# Mutational analysis of a minibinder against an ASCH domain-containing protein

The target was an ASCH domain-containing protein from a marine sediment metagenome.

Target sequence: MCATAFSVSPILRLKRSSQSGNKVMTAAWQTVYSQNQAYAWIFGSGRIDLTNMAAGDSIEIRVSSRQIAGGAYAIEDMMDYDDAQPTNKQKVTIGSFIDTFGVIVEMRQTAVAVALLTLYCEFSDAIR

Starting binder sequence: SQRERILAYLRTAESEEELFDLFRVRVRRAGREYFGIDVSGYSREEIFDKGREIVRFLKREKPESRKARNIAILLRVMLEVFEKGGYEYLISNN

This is the structural model for those sequences.
Amino acid sequence: MCATAFSVSPILRLKRSSQSGNKVMTAAWQTVYSQNQAYAWIFGSGRIDLTNMAAGDSIEIRVSSRQIAGGAYAIEDMMDYDDAQPTNKQKVTIGSFIDTFGVIVEMRQTAVAVALLTLYCEFSDAIR
Amino acid sequence: SQRERILAYLRTAESEEELFDLFRVRVRRAGREYFGIDVSGYSREEIFDKGREIVRFLKREKPESRKARNIAILLRVMLEVFEKGGYEYLISNN
């Protein structure tokens, strides 16, 4: 039984961020998603598609957030991936931050087989 | 050539510090894989020394693996870049 005394249907929508898309990797850390606000907001998720990685390619992913408006960012997670990924593990999920004032996702390529990788990244959030 | 591809990739680094951090990451991972060592506490000079050791080891072993050959070439090219002046050499010689 949901709202029995009154019926208020708040519309909380996680929407695909316009920052989603194909990202060209370099040897330098590149920001693939960055959002901060003076108010608490919801980072829904990140999905990073590693399908294009081949033997000899390596990448790193760094996720930072802040829990105070205007505050310092701190690293939440660092991940590294090498070579062609197994078919059932080609997509990396970055989990939600439901009460955050800022999220930054950064990536770099740390080894190259043939050329710089282009990787599809998708992000969802709820910002006022 | 593969050397030229590696140089083009390295030119996308944005500073000497970033270029060295990339080298340190590769040395750390190769050191773990081939020697079972952790270089996390090594000084800059110790990282270079270990990198040279890894390249000499891989050249001597003549690995059949494409992965090992690619790592050896990457490390060798990076060492060449540092010997010739590092990031400054890299961006001036494109």

All structures and binding outcomes described here were predicted by computer, and none was measured.

## 1. p.Asp21Thr

Predicted affinity fell sharply when p.Asp21Thr was introduced into the starting binder. Asp21, in binder helix 2, had formed a salt bridge with target Arg108, whereas the mutant could not be placed reliably on the target. Threonine carries no charge, so loss of this pairing was a likely cause.

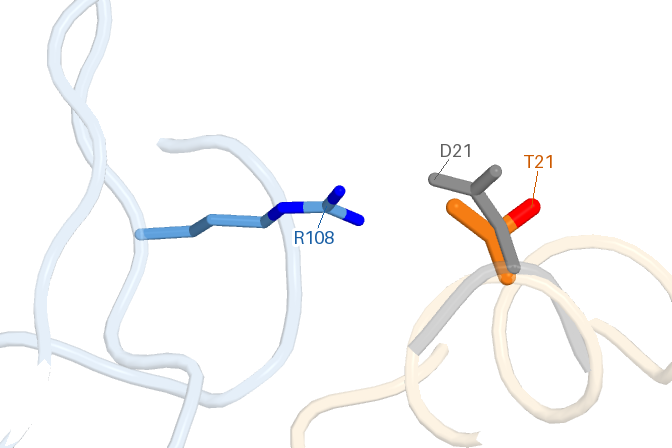
The p.Asp21Thr design laid onto the earlier pose beside target Arg108, with the old side chain gray, the new one orange and the target blue. Dashes in these pictures mark polar contacts in a single prediction; the discussion ignores those that don't recur across predictions.

## 2. p.Asn70Ala

The mutation p.Asn70Ala left predicted affinity essentially unchanged. In binder helix 4, Asn70 had only grazed target Ala55 and Gly56, and alanine made similarly faint contact with Gly56 and Ala113. The amide apparently contributed little at this stage, and the starting sequence remained the working design.

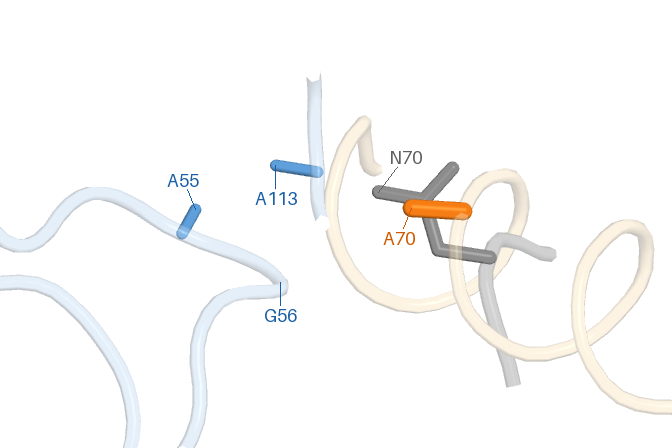
The site of p.Asn70Ala, with target Ala55, Gly56 and Ala113.

## 3. p.Glu14Ile and p.Leu74Ser

Together, p.Glu14Ile and p.Leu74Ser lowered predicted affinity. Binder loop position 14 lay against target Ala28 with either side chain, but in helix 4 the small, polar serine lost the contact that leucine had made with target Ala111. This seemed the likelier cause, although the pair did not isolate it. New contacts from binder Val25, Arg26 and Arg28 to target Thr110, Ala111 and Glu60, respectively, did not compensate.

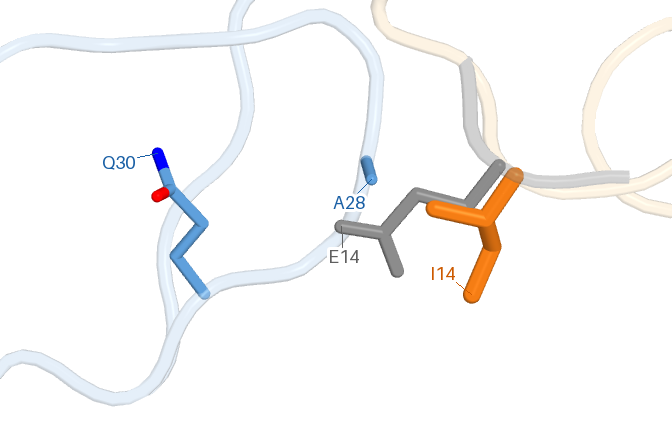
The mutation p.Glu14Ile beside target Ala28 and Gln30.

## 4. p.Arg29Tyr and p.Lys67Leu

Combining p.Arg29Tyr with p.Lys67Leu caused a large fall in predicted affinity. Binder Arg29 in helix 2 had formed salt bridges with target Asp80 and Asp82, as had Lys67 in helix 4 with target Asp83. No dependable binding geometry emerged, plausibly because this acidic patch had lost both positive partners.

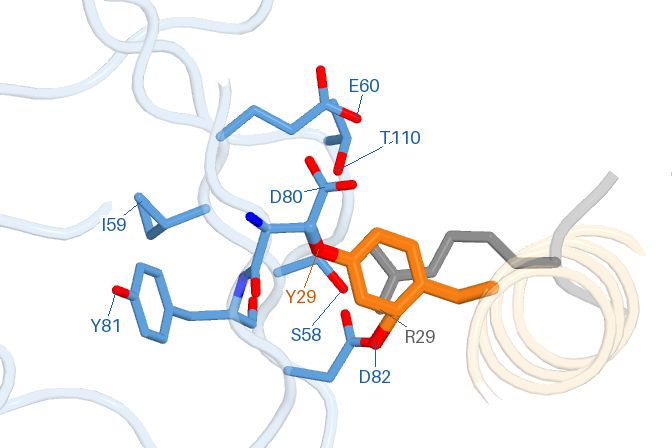
A view of p.Arg29Tyr, including target Glu60, Asp80 and Asp82.

## 5. p.Tyr9Leu and p.Thr12Tyr

With p.Tyr9Leu and p.Thr12Tyr, both in binder helix 1, predicted affinity fell steeply. Tyr9 had nestled among target Ala27, Gln109, Thr110, Val112 and Leu116, hydrogen bonding to the backbone of Gln109 and Thr110. Binder Thr12 had rested on target Thr26 and bonded to the Ala27 backbone. The mutant's placement was uncertain; removing one ring or crowding in another could each have been responsible.

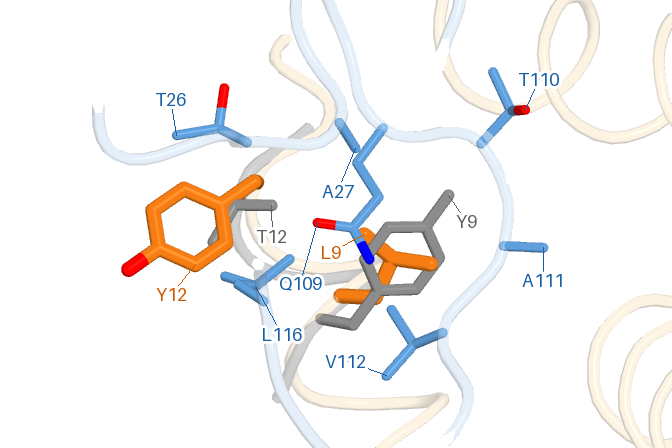
The mutations p.Tyr9Leu and p.Thr12Tyr near target Thr26, Ala27 and Gln109 to Val112.

## 6. p.Tyr9His and p.Ala13Pro

The design carrying p.Tyr9His and p.Ala13Pro had far lower predicted affinity, and no reliable complex was obtained. Histidine offered a smaller, more polar ring for the site that binder Tyr9 had filled. Proline may also have constrained the binder loop, where Ala13 had lightly brushed target Ala27 and Ala28.

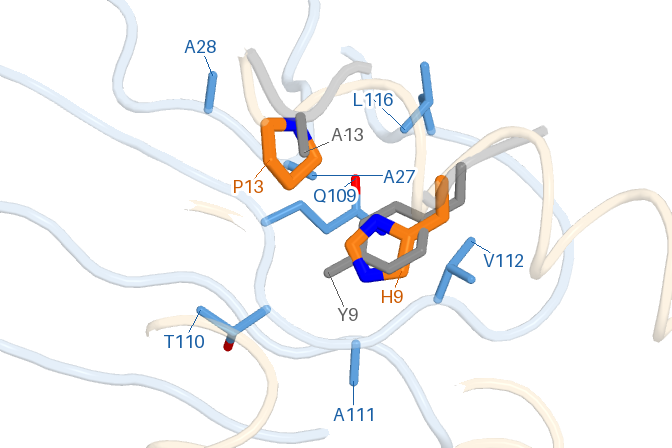
The p.Tyr9His and p.Ala13Pro design overlaid on the earlier pose, with target Ala27, Ala28 and Gln109 to Val112.

## 7. p.Arg5Lys and p.Tyr9Ile

Pairing p.Arg5Lys with p.Tyr9Ile greatly reduced predicted affinity. Arg5, in binder helix 1, had leaned on target Val114, but the mutant's contacts could not be assigned with confidence. Designs 5 to 7 had all put a smaller residue in place of binder Tyr9, suggesting that its bulk mattered, although each carried a second mutation.

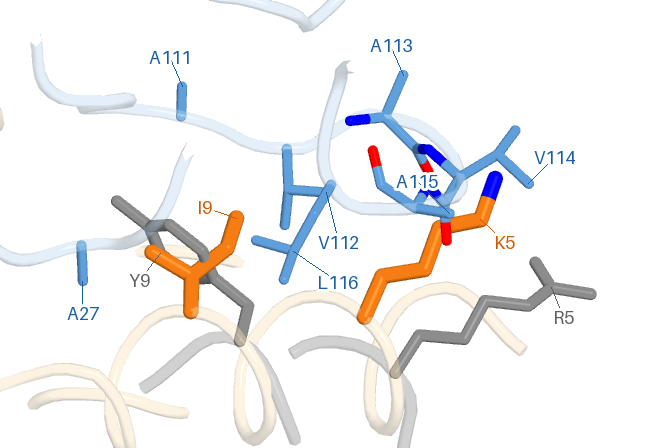
The p.Arg5Lys and p.Tyr9Ile design superimposed on the earlier pose, with target Ala27 and Ala111 to Leu116.

## 8. p.Arg5Asn

On its own, p.Arg5Asn brought a fall in predicted affinity. Asparagine exchanged arginine's packing against target Val114 for a hydrogen bond to that residue's backbone and contact with Ala115. Binder Gln2, Tyr9 and Asn70 also gained hydrogen bonds to the target backbone, so the contacts did not readily explain the decline.

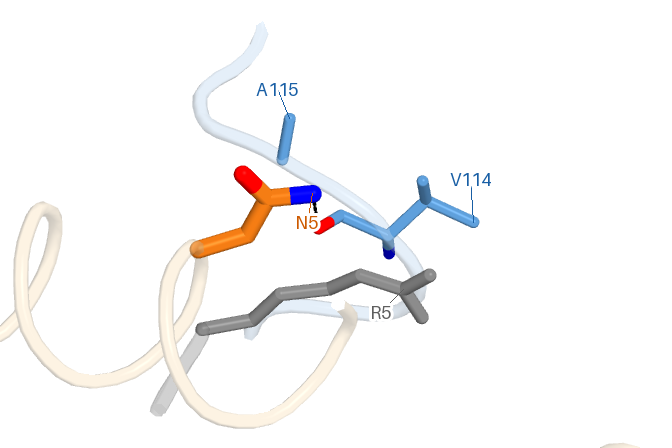
The mutation p.Arg5Asn next to target Val114 and Ala115.

## 9. p.Tyr9Trp

Predicted affinity rose sharply with p.Tyr9Trp. Tryptophan kept tyrosine's packing against target Ala27, Gln109, Thr110, Val112 and Leu116 and also reached Ala111. The backbone hydrogen bond to Gln109 persisted, while that to Thr110 disappeared. The broader indole ring probably covered this largely nonpolar site more fully, and the mutant became the working design.

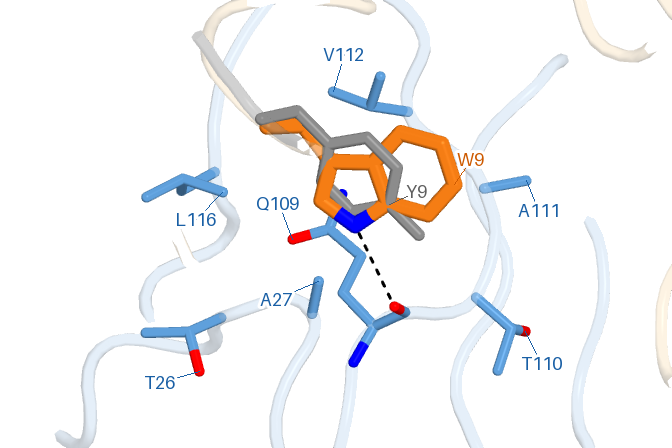
The mutation p.Tyr9Trp among target Ala27, Gln109 to Val112 and Leu116.

## 10. p.Ile6Ala and p.Arg29Glu

Adding p.Ile6Ala and p.Arg29Glu to the new working design lowered predicted affinity. Binder position 6, in helix 1, made only marginal contact with target Val112 before and after. At position 29, salt bridges to target Asp80 and Asp82 gave way to a negative charge beside both. Repulsion was the probable cause, despite a salt bridge gained between binder Lys67 and target Asp83.

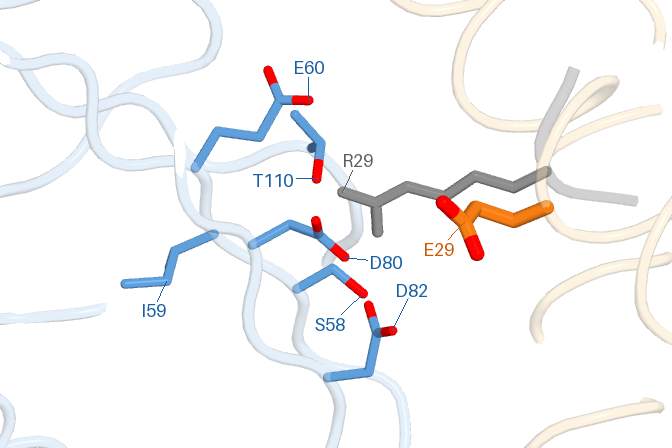
The surroundings of p.Arg29Glu, including target Glu60, Asp80 and Asp82.

## 11. p.Arg26Tyr and p.Arg29Lys

The helix 2 mutations p.Arg26Tyr and p.Arg29Lys produced a large drop in predicted affinity. Binder Arg26 had skimmed target Ser58, Asp82, Thr110 and Ala111, and tyrosine settled against Ala111. Lysine preserved the salt bridges to target Asp80 and Asp82. The binder lost a positive charge near an acidic surface, but the contacts offered no clear account of so large an effect.

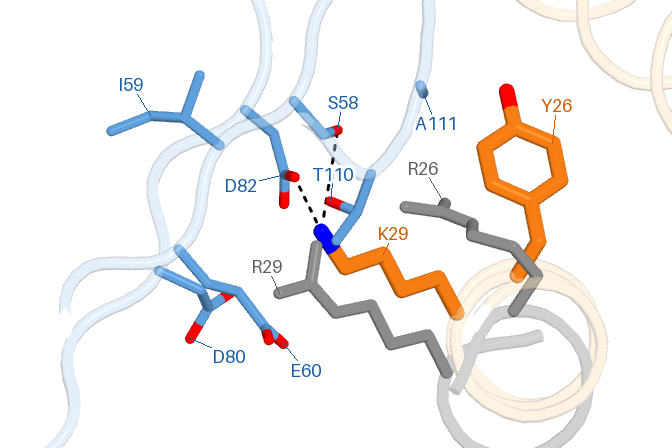
The mutations p.Arg26Tyr and p.Arg29Lys with target Ser58, Asp80, Asp82 and Ala111.

## 12. p.Arg29Lys

When p.Arg29Lys was made alone, predicted affinity fell far below that of the working design. Like arginine, lysine paired with target Asp80 and Asp82, although its packing shifted from Asp80 to Asp82 and it hydrogen bonded to Ser58. Binder Gln2 and Arg5 gained contacts as well. The fall thus had no evident structural explanation, but conserving the charge was not sufficient in this background.

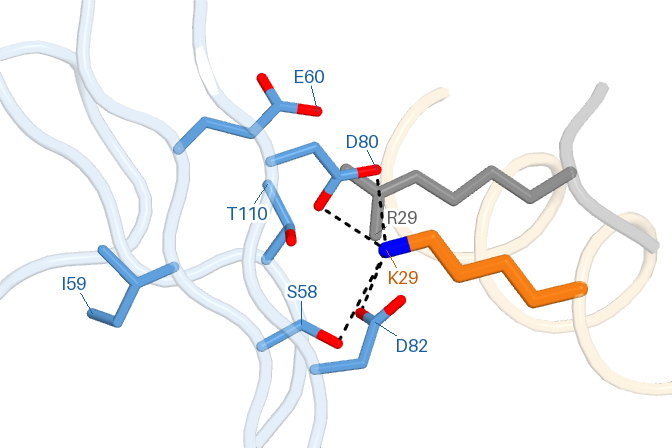
The mutation p.Arg29Lys facing target Ser58, Asp80 and Asp82.

## 13. p.Thr12Leu and p.Ala13Trp

Introducing p.Thr12Leu and p.Ala13Trp sent predicted affinity steeply down and left the binding mode unresolved. Binder Thr12 had contacted target Thr26 and hydrogen bonded to the Ala27 backbone, while binder Ala13 had just reached target Ala27 and Ala28. Leucine lacks a hydroxyl and tryptophan is much larger than alanine, so lost bonding and crowding were both possible.

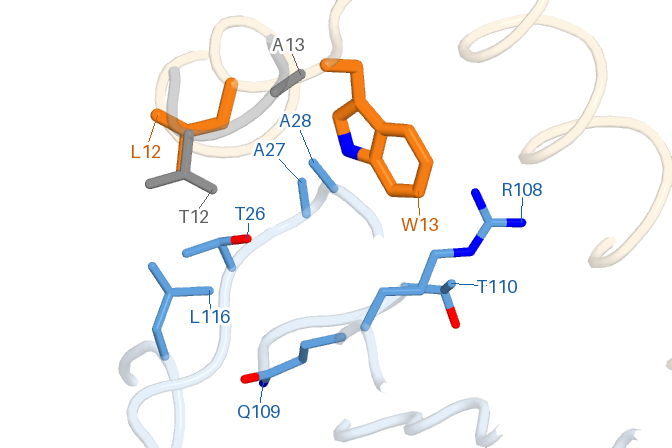
The mutations p.Thr12Leu and p.Ala13Trp near target Thr26, Ala27 and Ala28.

## 14. p.Arg5Asn and p.Arg29Lys

The combination of p.Arg5Asn and p.Arg29Lys raised predicted affinity, and both entered the working design. Binder Asn5 traded arginine's packing against target Val114 for a backbone hydrogen bond there and contact with Ala115, while Lys29 maintained the salt bridges to target Asp80 and Asp82. Binder Gln2 gained a bond to the backbone of target Ala113, and Lys67 settled against target Ala55 and Asp83.

Each mutation had been unfavorable alone, although p.Arg5Asn had been tested only with Tyr9. Comparison with design 12 indicated that Asn5 helped once Trp9 and Lys29 were present, perhaps by letting the binder seat differently.

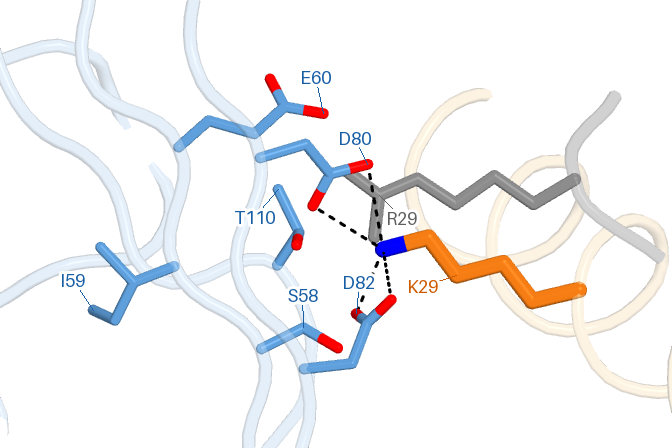
The site of p.Arg29Lys, with target Glu60, Asp80 and Asp82.

## 15. p.Asn5Tyr and p.Asn70Trp

Predicted affinity held roughly steady with p.Asn5Tyr and p.Asn70Trp, and neither was retained. Binder Tyr5 lay against target Val114, giving up asparagine's backbone bond and Ala115 contact. Binder Trp70 covered target Ala55, Gly56 and Ala113 but lost the bond that Asn70 now made to the Ala55 backbone. Binder Lys67 also lost packing, so gains and losses may have cancelled.

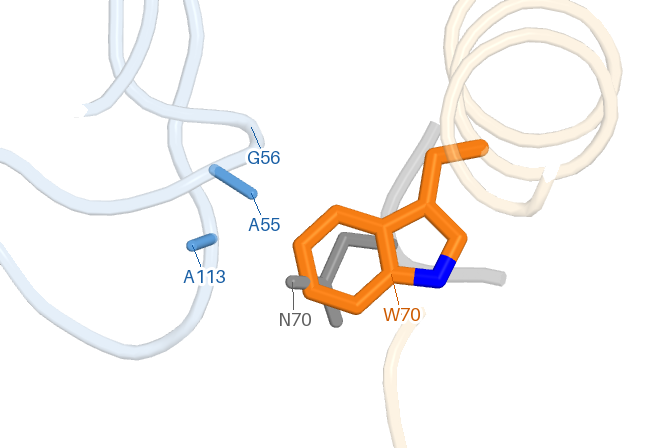
The mutation p.Asn70Trp beside target Ala55, Gly56 and Ala113.

## 16. p.Lys29Gln and p.Leu74Gln

With p.Lys29Gln and p.Leu74Gln, predicted affinity fell heavily. The binder's neutral Gln29 lost the salt bridges to target Asp80 and Asp82, keeping only a glancing contact with the latter. Binder Gln74 still met target Ala111 and added a hydrogen bond to the Thr110 backbone. The missing charge probably mattered, though a polar group replacing leucine and contacts lost from helix 1 could also have contributed.

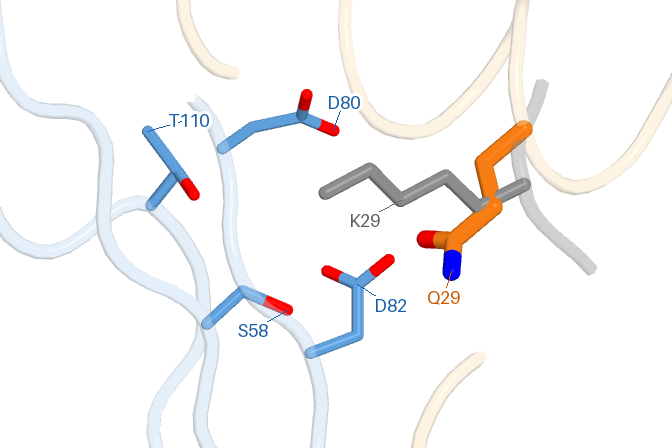
The mutation p.Lys29Gln with target Ser58, Asp80, Asp82 and Thr110.

## 17. p.Leu74Ser

The single mutation p.Leu74Ser caused a large fall in predicted affinity. Leucine had rested against target Ala111, whereas serine scarcely reached Val112. This supported the interpretation of design 3: binder position 74 appeared to need enough nonpolar bulk to meet the alanine's methyl group.

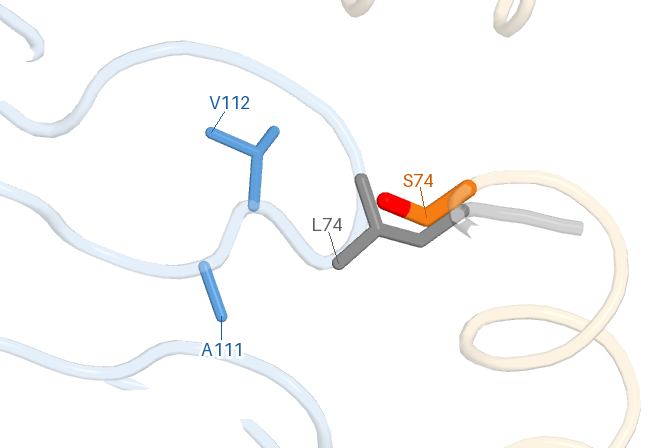
The mutation p.Leu74Ser near target Ala111 and Val112.

## 18. p.Trp9Phe and p.Val25Lys

Together, p.Trp9Phe and p.Val25Lys gave a rise in predicted affinity and were carried forward. Phenylalanine contacted the same target residues as tryptophan, without the hydrogen bond to Gln109. In binder helix 2, Val25 had made no persistent contact, but the longer lysine reached target Thr110 and formed a salt bridge with Glu60, despite the positive Arg108 nearby.

Binder Ile6 and Leu22 gained packing against target Val112 and Ala27, respectively, while Asn5 lost its backbone bond. The new salt bridge may have outweighed the lost bonds, but neither mutation was tested alone.

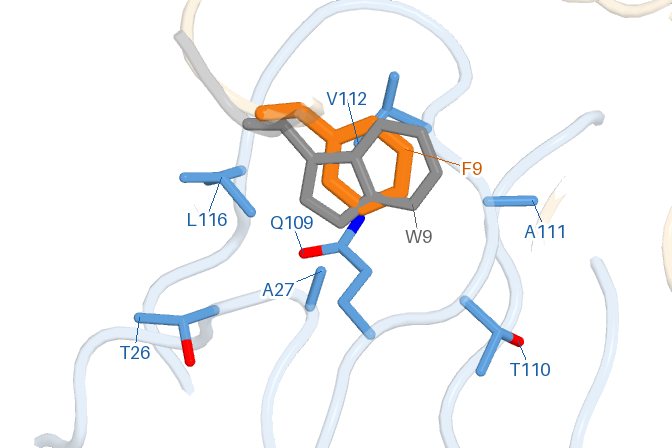
The mutation p.Trp9Phe among target Ala27, Gln109 to Val112 and Leu116.

## 19. p.Asn5His

The mutation p.Asn5His made no appreciable difference to predicted affinity and was not adopted. Histidine lay against target Ala115 as asparagine had, suggesting that either could fill this role. Binder Ile6 lost its packing against target Val112 at little apparent cost.

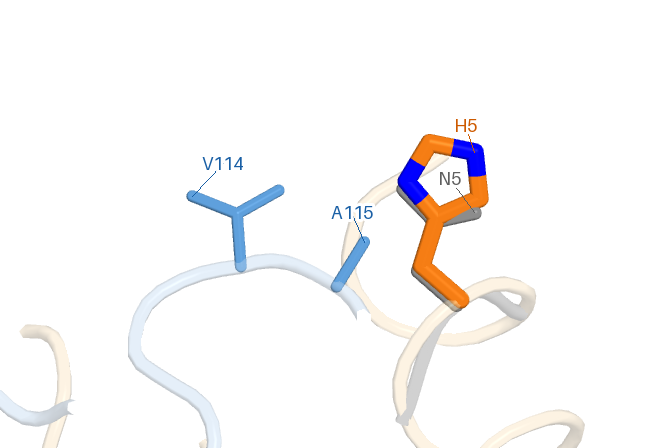
The mutation p.Asn5His alongside target Val114 and Ala115.

## The final design and the target's preferences

Design 18 was the best overall, with predicted affinity far above that of the starting binder and a confidently modelled interface. Relative to the start, it carried p.Arg5Asn, p.Tyr9Phe, p.Val25Lys and p.Arg29Lys.

Final binder sequence: SQRENILAFLRTAESEEELFDLFRKRVRKAGREYFGIDVSGYSREEIFDKGREIVRFLKREKPESRKARNIAILLRVMLEVFEKGGYEYLISNN

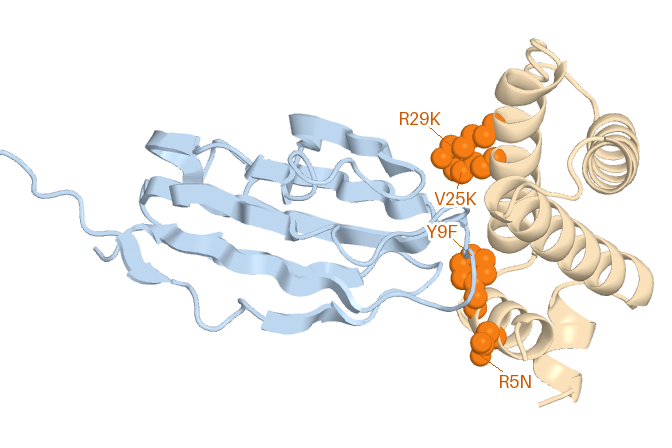
The final complex, with the target pale blue, the binder pale orange and side chains that differ from the start as orange spheres.

The predictions favored a large aromatic residue, tryptophan or phenylalanine, at binder position 9, set among target Ala27, Gln109 to Val112 and Leu116. Around it, the best design kept nonpolar Leu74 against target Ala111, Leu22 against target Ala27 and Thr110, and the small, hydrogen-bonding Thr12 at target Thr26 and Ala27.

They also favored positive side chains facing the target's acids: binder Lys25 at Glu60, Lys67 at Asp83, and arginine or lysine at position 29 against Asp80 and Asp82. Lysine there was unfavorable alongside Arg5 but favorable with Asn5. Binder positions 5 and 70 otherwise tolerated several side chains.

The changes to avoid, by these predictions, were serine at binder position 74 and threonine in place of Asp21. Evidence from paired mutations also argued against neutral or acidic residues at 29, leucine, isoleucine or histidine at 9, and bulky replacements at 12 and 13.